The target was a helicase associated domain-containing protein from Streptomyces.

Target sequence: MEALSDVDPGWCPEWEISWQRCCRLARAHVKAGGALPVRAGEVIVQGEDLAVWVAAQRAGWDRLMPAQQYLLQTIGIEPAAESEAVRPVRRSQDELWERNMAAARQFHTREGHLRVPRKHVEELAGEDGERSTAVRLGGWLDNTRRRADKFAAERRAELDELGMRW

Starting minibinder sequence: GEEYGEMTAEEEQFFLMEYVEASLKADPELQAVYDTMSPGQRDQFLAHMRIPFRAEEAELRAADEEEQ

Structure prediction before any mutation:
Amino acid sequence: MEALSDVDPGWCPEWEISWQRCCRLARAHVKAGGALPVRAGEVIVQGEDLAVWVAAQRAGWDRLMPAQQYLLQTIGIEPAAESEAVRPVRRSQDELWERNMAAARQFHTREGHLRVPRKHVEELAGEDGERSTAVRLGGWLDNTRRRADKFAAERRAELDELGMRW
Amino acid sequence: GEEYGEMTAEEEQFFLMEYVEASLKADPELQAVYDTMSPGQRDQFLAHMRIPFRAEEAELRAADEEEQ
Repeated sequence: MEALSDVDPGWCPEWEISWQRCCRLARAHVKAGGALPVRAGEVIVQGEDLAVWVAAQRAGWDRLMPAQQYLLQTIGIEPAAESEAVRPVRRSQDELWERNMAAARQFHTREGHLRVPRKHVEELAGEDGERSTAVRLGGWLDNTRRRADKFAAERRAELDELGMRW
Repeated sequence: GEEYGEMTAEEEQFFLMEYVEASLKADPELQAVYDTMSPGQRDQFLAHMRIPFRAEEAELRAADEEEQ
């Protein structure tokens, strides 16, 4: 039986087609003597902004397969620097964080702990005239725990106060 | 086998952005490139970042299954 997909089985079973395409474009650019761009808009090949793509590869380096890392290194792409300091930085996501934290605090006040079942939904009462909000608290805490190293120490401390198990 | 909780689009965006922000904070050269991006280029950047994000999700799912 042939495979459902006829993609390159030696290299590609888990690689996105777009990744392979962008990698090929970047390699061709470098092979032709071009420098990898450091500014968005500087080098666009077949609709792909190479600076944007390279930046994403550097940012996500630790999650690339070893073969992908190897290919990128052959054209001079290296991992992004490791953070050496934890700084509490809040950005455009503060509203989502506060909503989920409100749900976590409400659960803790009621239950005395933060051992929330994965499928638990916590209903937050609305403020003056607003409808209640259903927060998928169990799943959110599980995902936060699994990605703890992506959060500022301040955010982690807020959950620690409620007895979060990391 | 238990379902590792499937994320809603809003949840995925939240965790993806935290991943991106951590990376940018750690690397000034990366932040500088990001600062040159238009909104559309940032959308492209996020689309590319989903590959490493999904790889992380797969590892987390595998680890969760081993704990079962």

All structures and binding outcomes were computed predictions rather than measurements.

Mutation of binder Glu11 to Arg, in helix 2, greatly reinforced the predicted interaction. The starting design could not be placed reliably on the target, whereas this mutant could. Arg11 made no consistent contact, so the contacts did not explain the gain. The mutant became the template, the best design so far and the basis for further mutation.

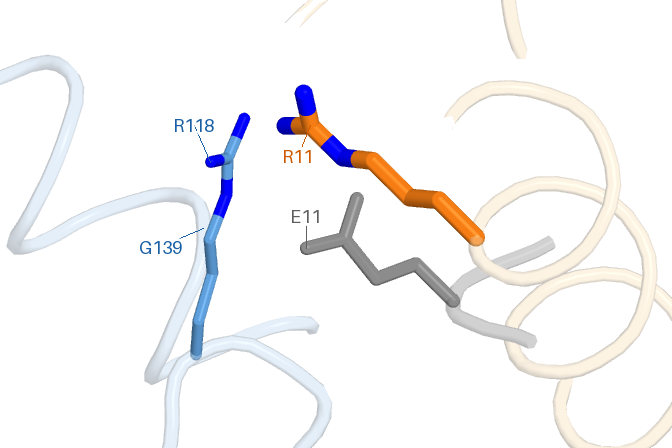
Glu11 to Arg near target Arg118 and Gly139, with the old side chain gray, the new one orange and target residues blue. In every panel, a dashed line is a polar contact in that particular model; the description keeps to bonds found in a majority of the models.

The mutant combining Glu2 to Val and Gly5 to Glu was predicted to be an improved binder. Neither helix 1 position engaged the target steadily before or after, and although the pose shifted, the cause remained unclear. Both mutations entered the template.

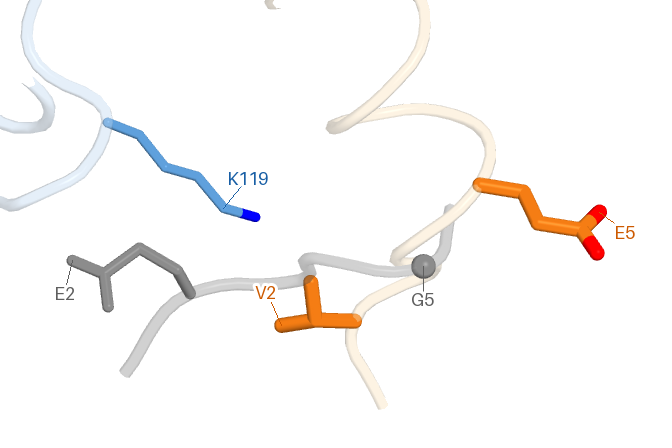
Glu2 to Val and Gly5 to Glu, with target Lys119.

With Arg11 to Glu and Asp27 to Thr, the binder was expected to bind worse. Loop residue 27 lay against target Ala80 in either form. In the shifted pose, binder Glu11 and Glu5 formed salt bridges with target Arg136, while binder Glu18 lost its bridge to target Arg99. New ion pairs thus did not guarantee a better interface, and neither mutation was kept.

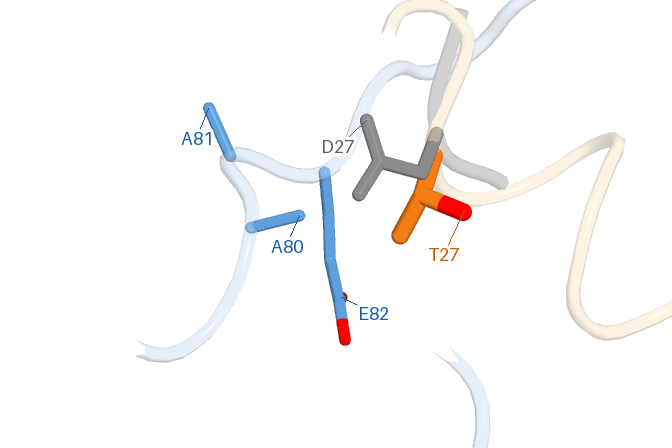
Asp27 to Thr, with target Ala80, Ala81 and Glu82.

Ala55 to Leu, in helix 4, was predicted to leave the binder less able to bind. Alanine had grazed target Arg63, whereas leucine found no lasting partner as the pose moved. A larger hydrophobic group may have been poorly suited to this polar part of the target. The template kept Ala55.

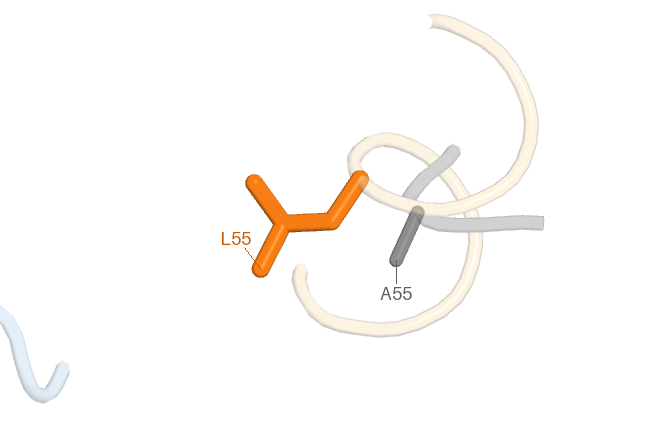
Ala55 to Leu, with no target residue near enough to draw.

Gln44 to Leu severely undermined the modelled interaction. This helix 4 glutamine had only brushed target Gly47, Asp49 and Val52, yet without it the binder had no reliable placement. An amide probably suited the nearby carboxylate and backbone better than a side chain unable to form hydrogen bonds. Gln44 was retained.

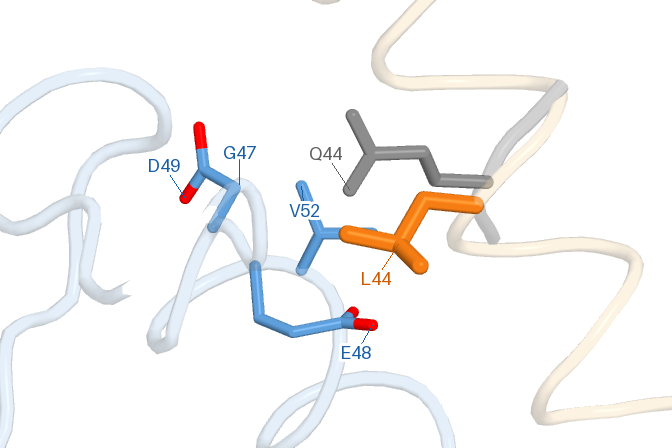
Gln44 to Leu overlaid on the earlier pose, with target Gly47, Glu48, Asp49 and Val52.

The mutant carrying Glu21 to Gln and Leu30 to Phe was computed to be a greatly impaired binder and was dropped. Binder residue 21 lost a marginal contact with target Arg99. In helix 3, Leu30 had rested on target Ala55 and Ala59, whereas Phe30 met Arg58 and Ala59, and binder Asp27 left target Ala80. The ring may have been too bulky for the alanine patch, although this mutant did not separate the two mutations.

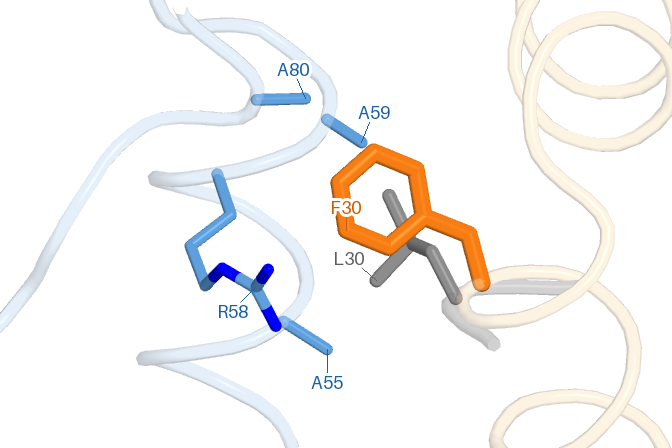
Leu30 to Phe, with target Ala55, Arg58, Ala59 and Ala80.

With Glu10 to Phe and Phe14 to Trp, both in helix 2, predicted binding was far worse. Binder Phe14 had packed against target Ala134 and Arg136. The mutant adopted a different pose, in which Trp14 only skimmed target Arg24 and the previously unengaged residue 10 lay on target Trp11. The added aromatic surface possibly favored a poorer placement, and the template was unchanged.

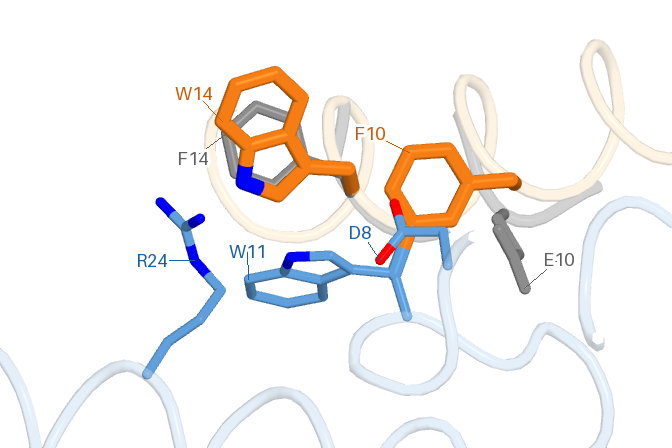
Glu10 to Phe and Phe14 to Trp, with target Asp8, Trp11 and Arg24.

Ala22 to Ser was expected to leave the binder about as able to bind as before. This helix 2 alanine had no steady partner, and serine made only glancing contact with target Val89. The added hydroxyl apparently offered little, and it was not carried forward.

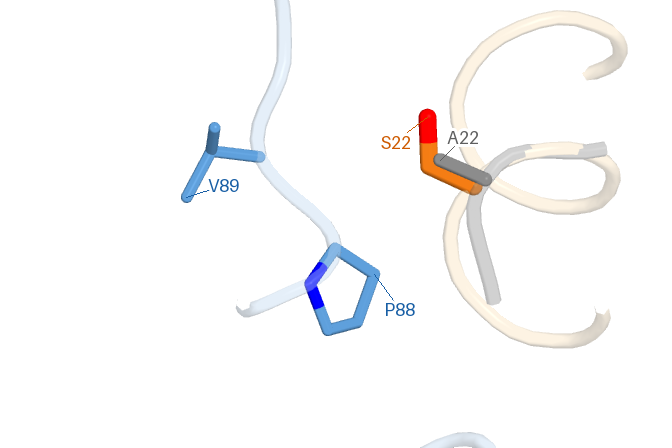
Ala22 to Ser, with target Pro88 and Val89.

Ala55 to Arg reinforced the predicted interaction. Where alanine had scarcely reached target Arg63, arginine hydrogen-bonded to that residue's backbone and to target Gln68, formed a salt bridge with target Glu16 and packed against target Met65. Since leucine had done worse here, the gain probably reflected charge and hydrogen bonding rather than size alone. The pose also shifted, bringing binder Tyr19 onto target Gly60 and Val86 and binder Ala26 onto target Ser83, while contacts including the bridge from binder Glu18 to target Arg99 were lost. This mutant became the template.

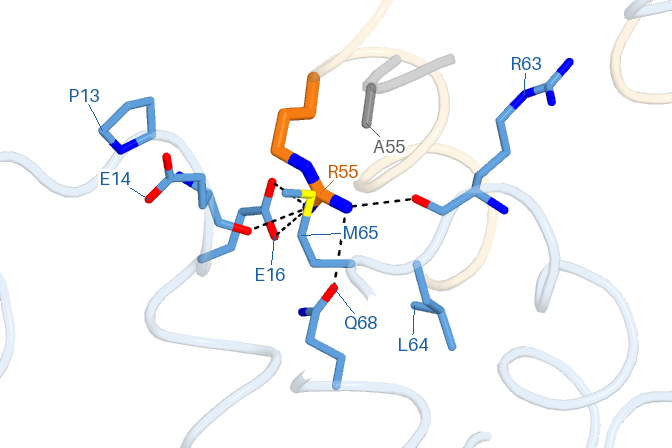
Ala55 to Arg, with target residues including Glu16, Arg63, Met65 and Gln68.

The Glu29 to Thr mutant was modelled as a roughly equivalent binder and was not adopted. In helix 3, threonine turned a faint contact with target Arg58 into a hydrogen bond, while binder Tyr19 came off target Gly60. These small changes may have offset each other.

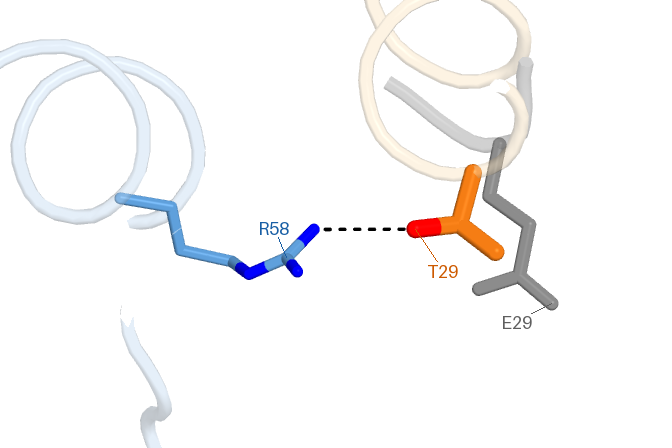
Glu29 to Thr, with target Arg58.

With Asp64 to Asn, predicted binding was about the same. Neither side chain, late in helix 4, held a target contact, suggesting that this charge mattered little. The template kept Asp64.

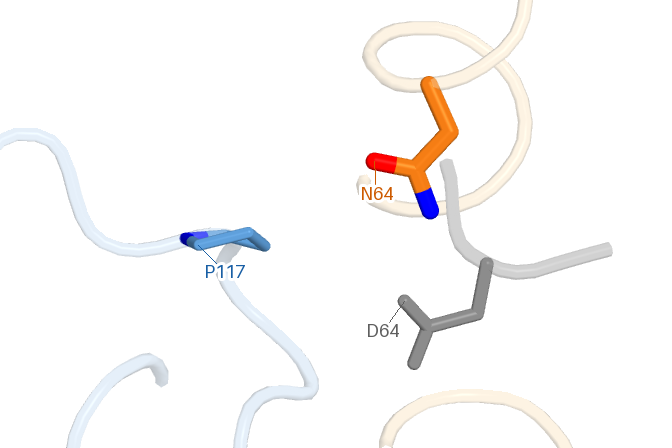
Asp64 to Asn, with target Pro117.

Ala22 to Ser together with Leu30 to Val left the expected ability to bind about unchanged. Binder residue 22 lost the packing on target Ala85 that it had in this template. Val30 kept target Ala55 and exchanged Ala59 for Arg58, which also formed a salt bridge with binder Glu29. A smaller aliphatic residue therefore seemed tolerable at position 30, but neither mutation was kept.

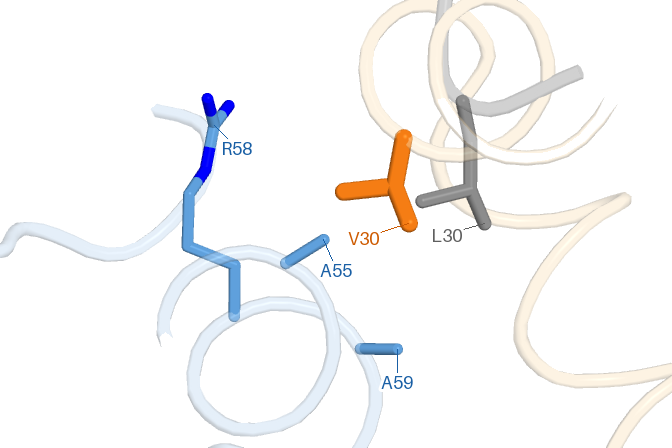
Leu30 to Val, with target Ala55, Arg58 and Ala59.

Tyr4 to Trp left the modelled interaction essentially undisturbed. Tyrosine had no stable contact, and the larger ring only grazed target Arg136, consistent with a peripheral role for helix 1. Tyr4 stayed in the template.

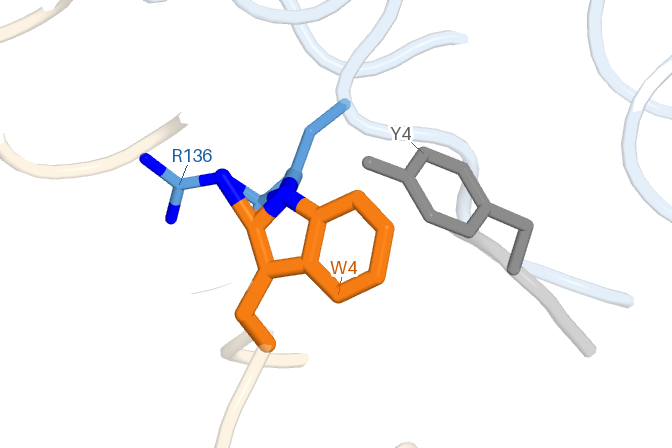
Tyr4 to Trp, with target Arg136.

The Thr36 to Leu mutant was predicted to be a comparable binder. In helix 3, threonine had packed against target Arg39 and hydrogen-bonded to the backbone of target Ala40, and leucine did neither. New packing, including binder Gln41 on target Ala40 and binder Phe45 on target Val52, may have compensated. The mutation was not retained.

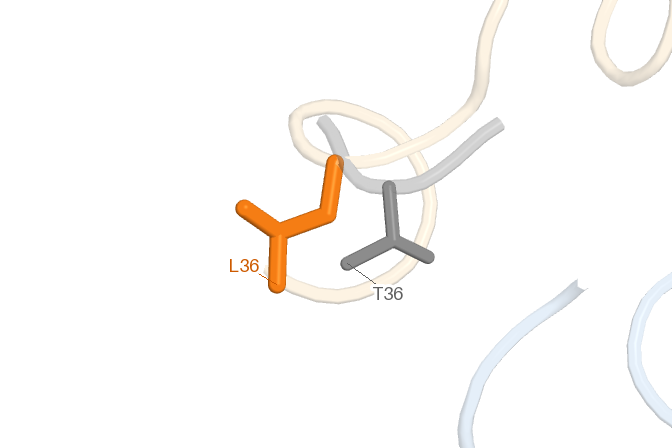
Thr36 to Leu, with no target residue within drawing range.

With Phe45 to Leu, the binder was expected to bind far worse. The helix 4 ring had covered target Ala55, Ala56 and Ala59, whereas leucine sat on Val52, Ala55 and Ala56 and no longer reached Ala59. Alanines on a helix present a shallow nonpolar surface, which a broad ring plausibly covered better than a branched chain. The template kept Phe45.

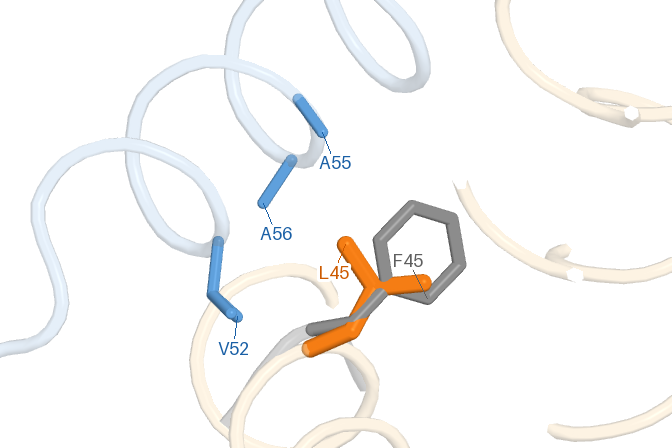
Phe45 to Leu, with target Val52, Ala55 and Ala56.

The mutant combining Tyr4 to Trp and Glu18 to Ile was computed to be an impaired binder and was discarded. Because Trp4 alone had been neutral, the loss pointed to Ile18 or to the combination. Neither position contacted the target steadily before or after, so direct contacts gave no explanation.

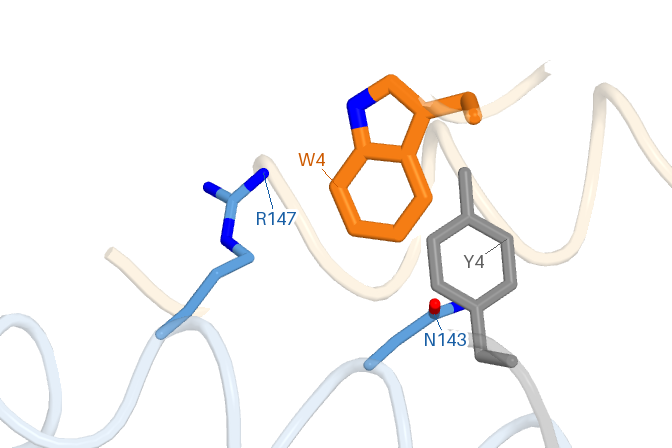
Tyr4 to Trp, with target Asn143 and Arg147.

Tyr4 to Phe with Tyr19 to Val was predicted to leave the binder about equally able to bind. Position 4 stayed unengaged. Tyr19 had hydrogen-bonded to the backbone of target Ala59 and lain against target Gly60 and Val86, whereas valine merely brushed Ala59. These helix 2 contacts thus appeared dispensable, and the template was unchanged.

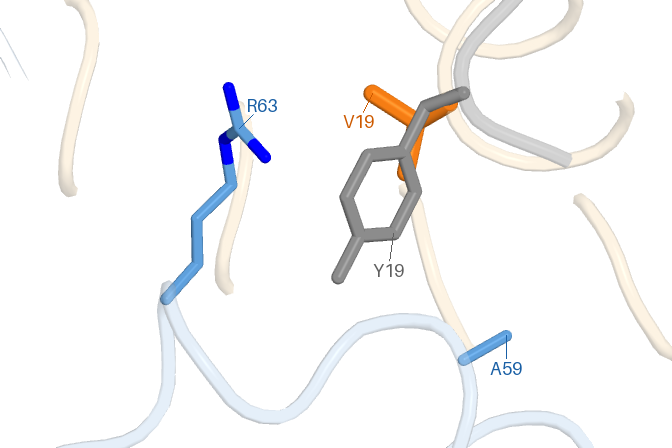
Tyr19 to Val, with target Ala59 and Arg63.

Leu30 to Phe on its own undermined the predicted interaction and was rejected. The ring again gave up target Ala55, settling on target Arg58, Ala59 and Ala80. Binder Tyr19 and Ala26 lost packing too, but that had also happened in neutral mutants. Since leucine and valine both reached target Ala55, a poor fit of the ring was the likelier cause.

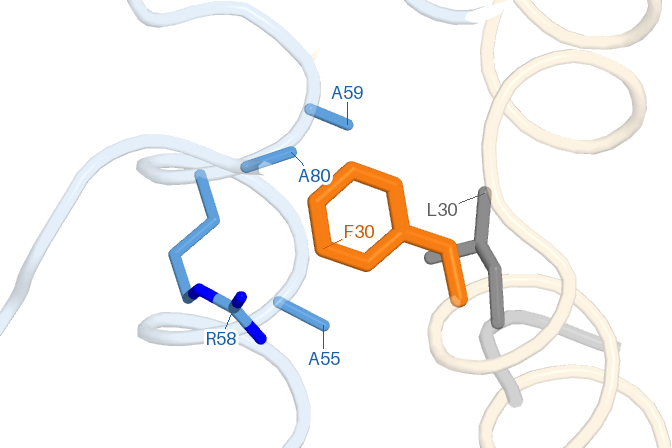
Leu30 to Phe, with target Ala55, Arg58, Ala59 and Ala80.

The best design overall carried Glu2 to Val, Gly5 to Glu, Glu11 to Arg and Ala55 to Arg. Its interface was modelled with confidence, and its predicted binding was far better than that of the starting design.

Final sequence: GVEYEEMTAEREQFFLMEYVEASLKADPELQAVYDTMSPGQRDQFLAHMRIPFRREEAELRAADEEEQ

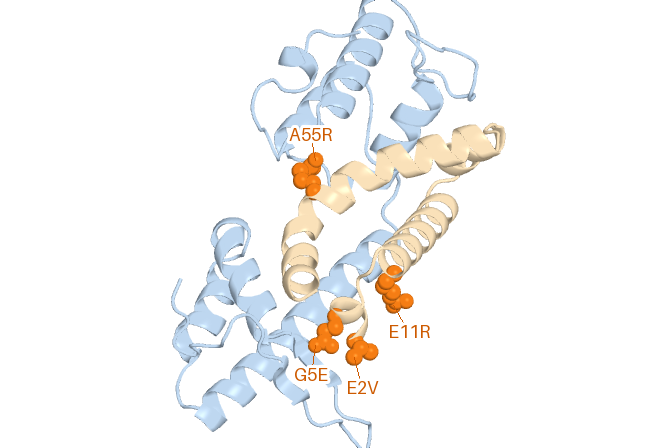
The final complex, with the target pale blue, the binder pale orange and side chains differing from the start as orange spheres.

Taken together, the predictions favored a binder that covered the target's nonpolar helical face at Val52, Ala55, Ala56 and Ala59. This called for an aromatic ring at binder position 45 and a modest aliphatic side chain at 30, supported by the untested binder residues Met37, His48 and Met49. Around that core, the models preferred polar Gln44 and a long, cationic hydrogen-bond donor at binder position 55, facing target Glu16 and Gln68. They also favored binder Arg11, the Val2 and Glu5 pair, and probably Glu18, for reasons the contacts did not reveal. Binder positions 4, 19, 22, 29, 36 and 64 tolerated the substitutions tried. The predictions argued against leucine at 44, 45 or 55, phenylalanine at 30, and the pairing of Phe10 with Trp14.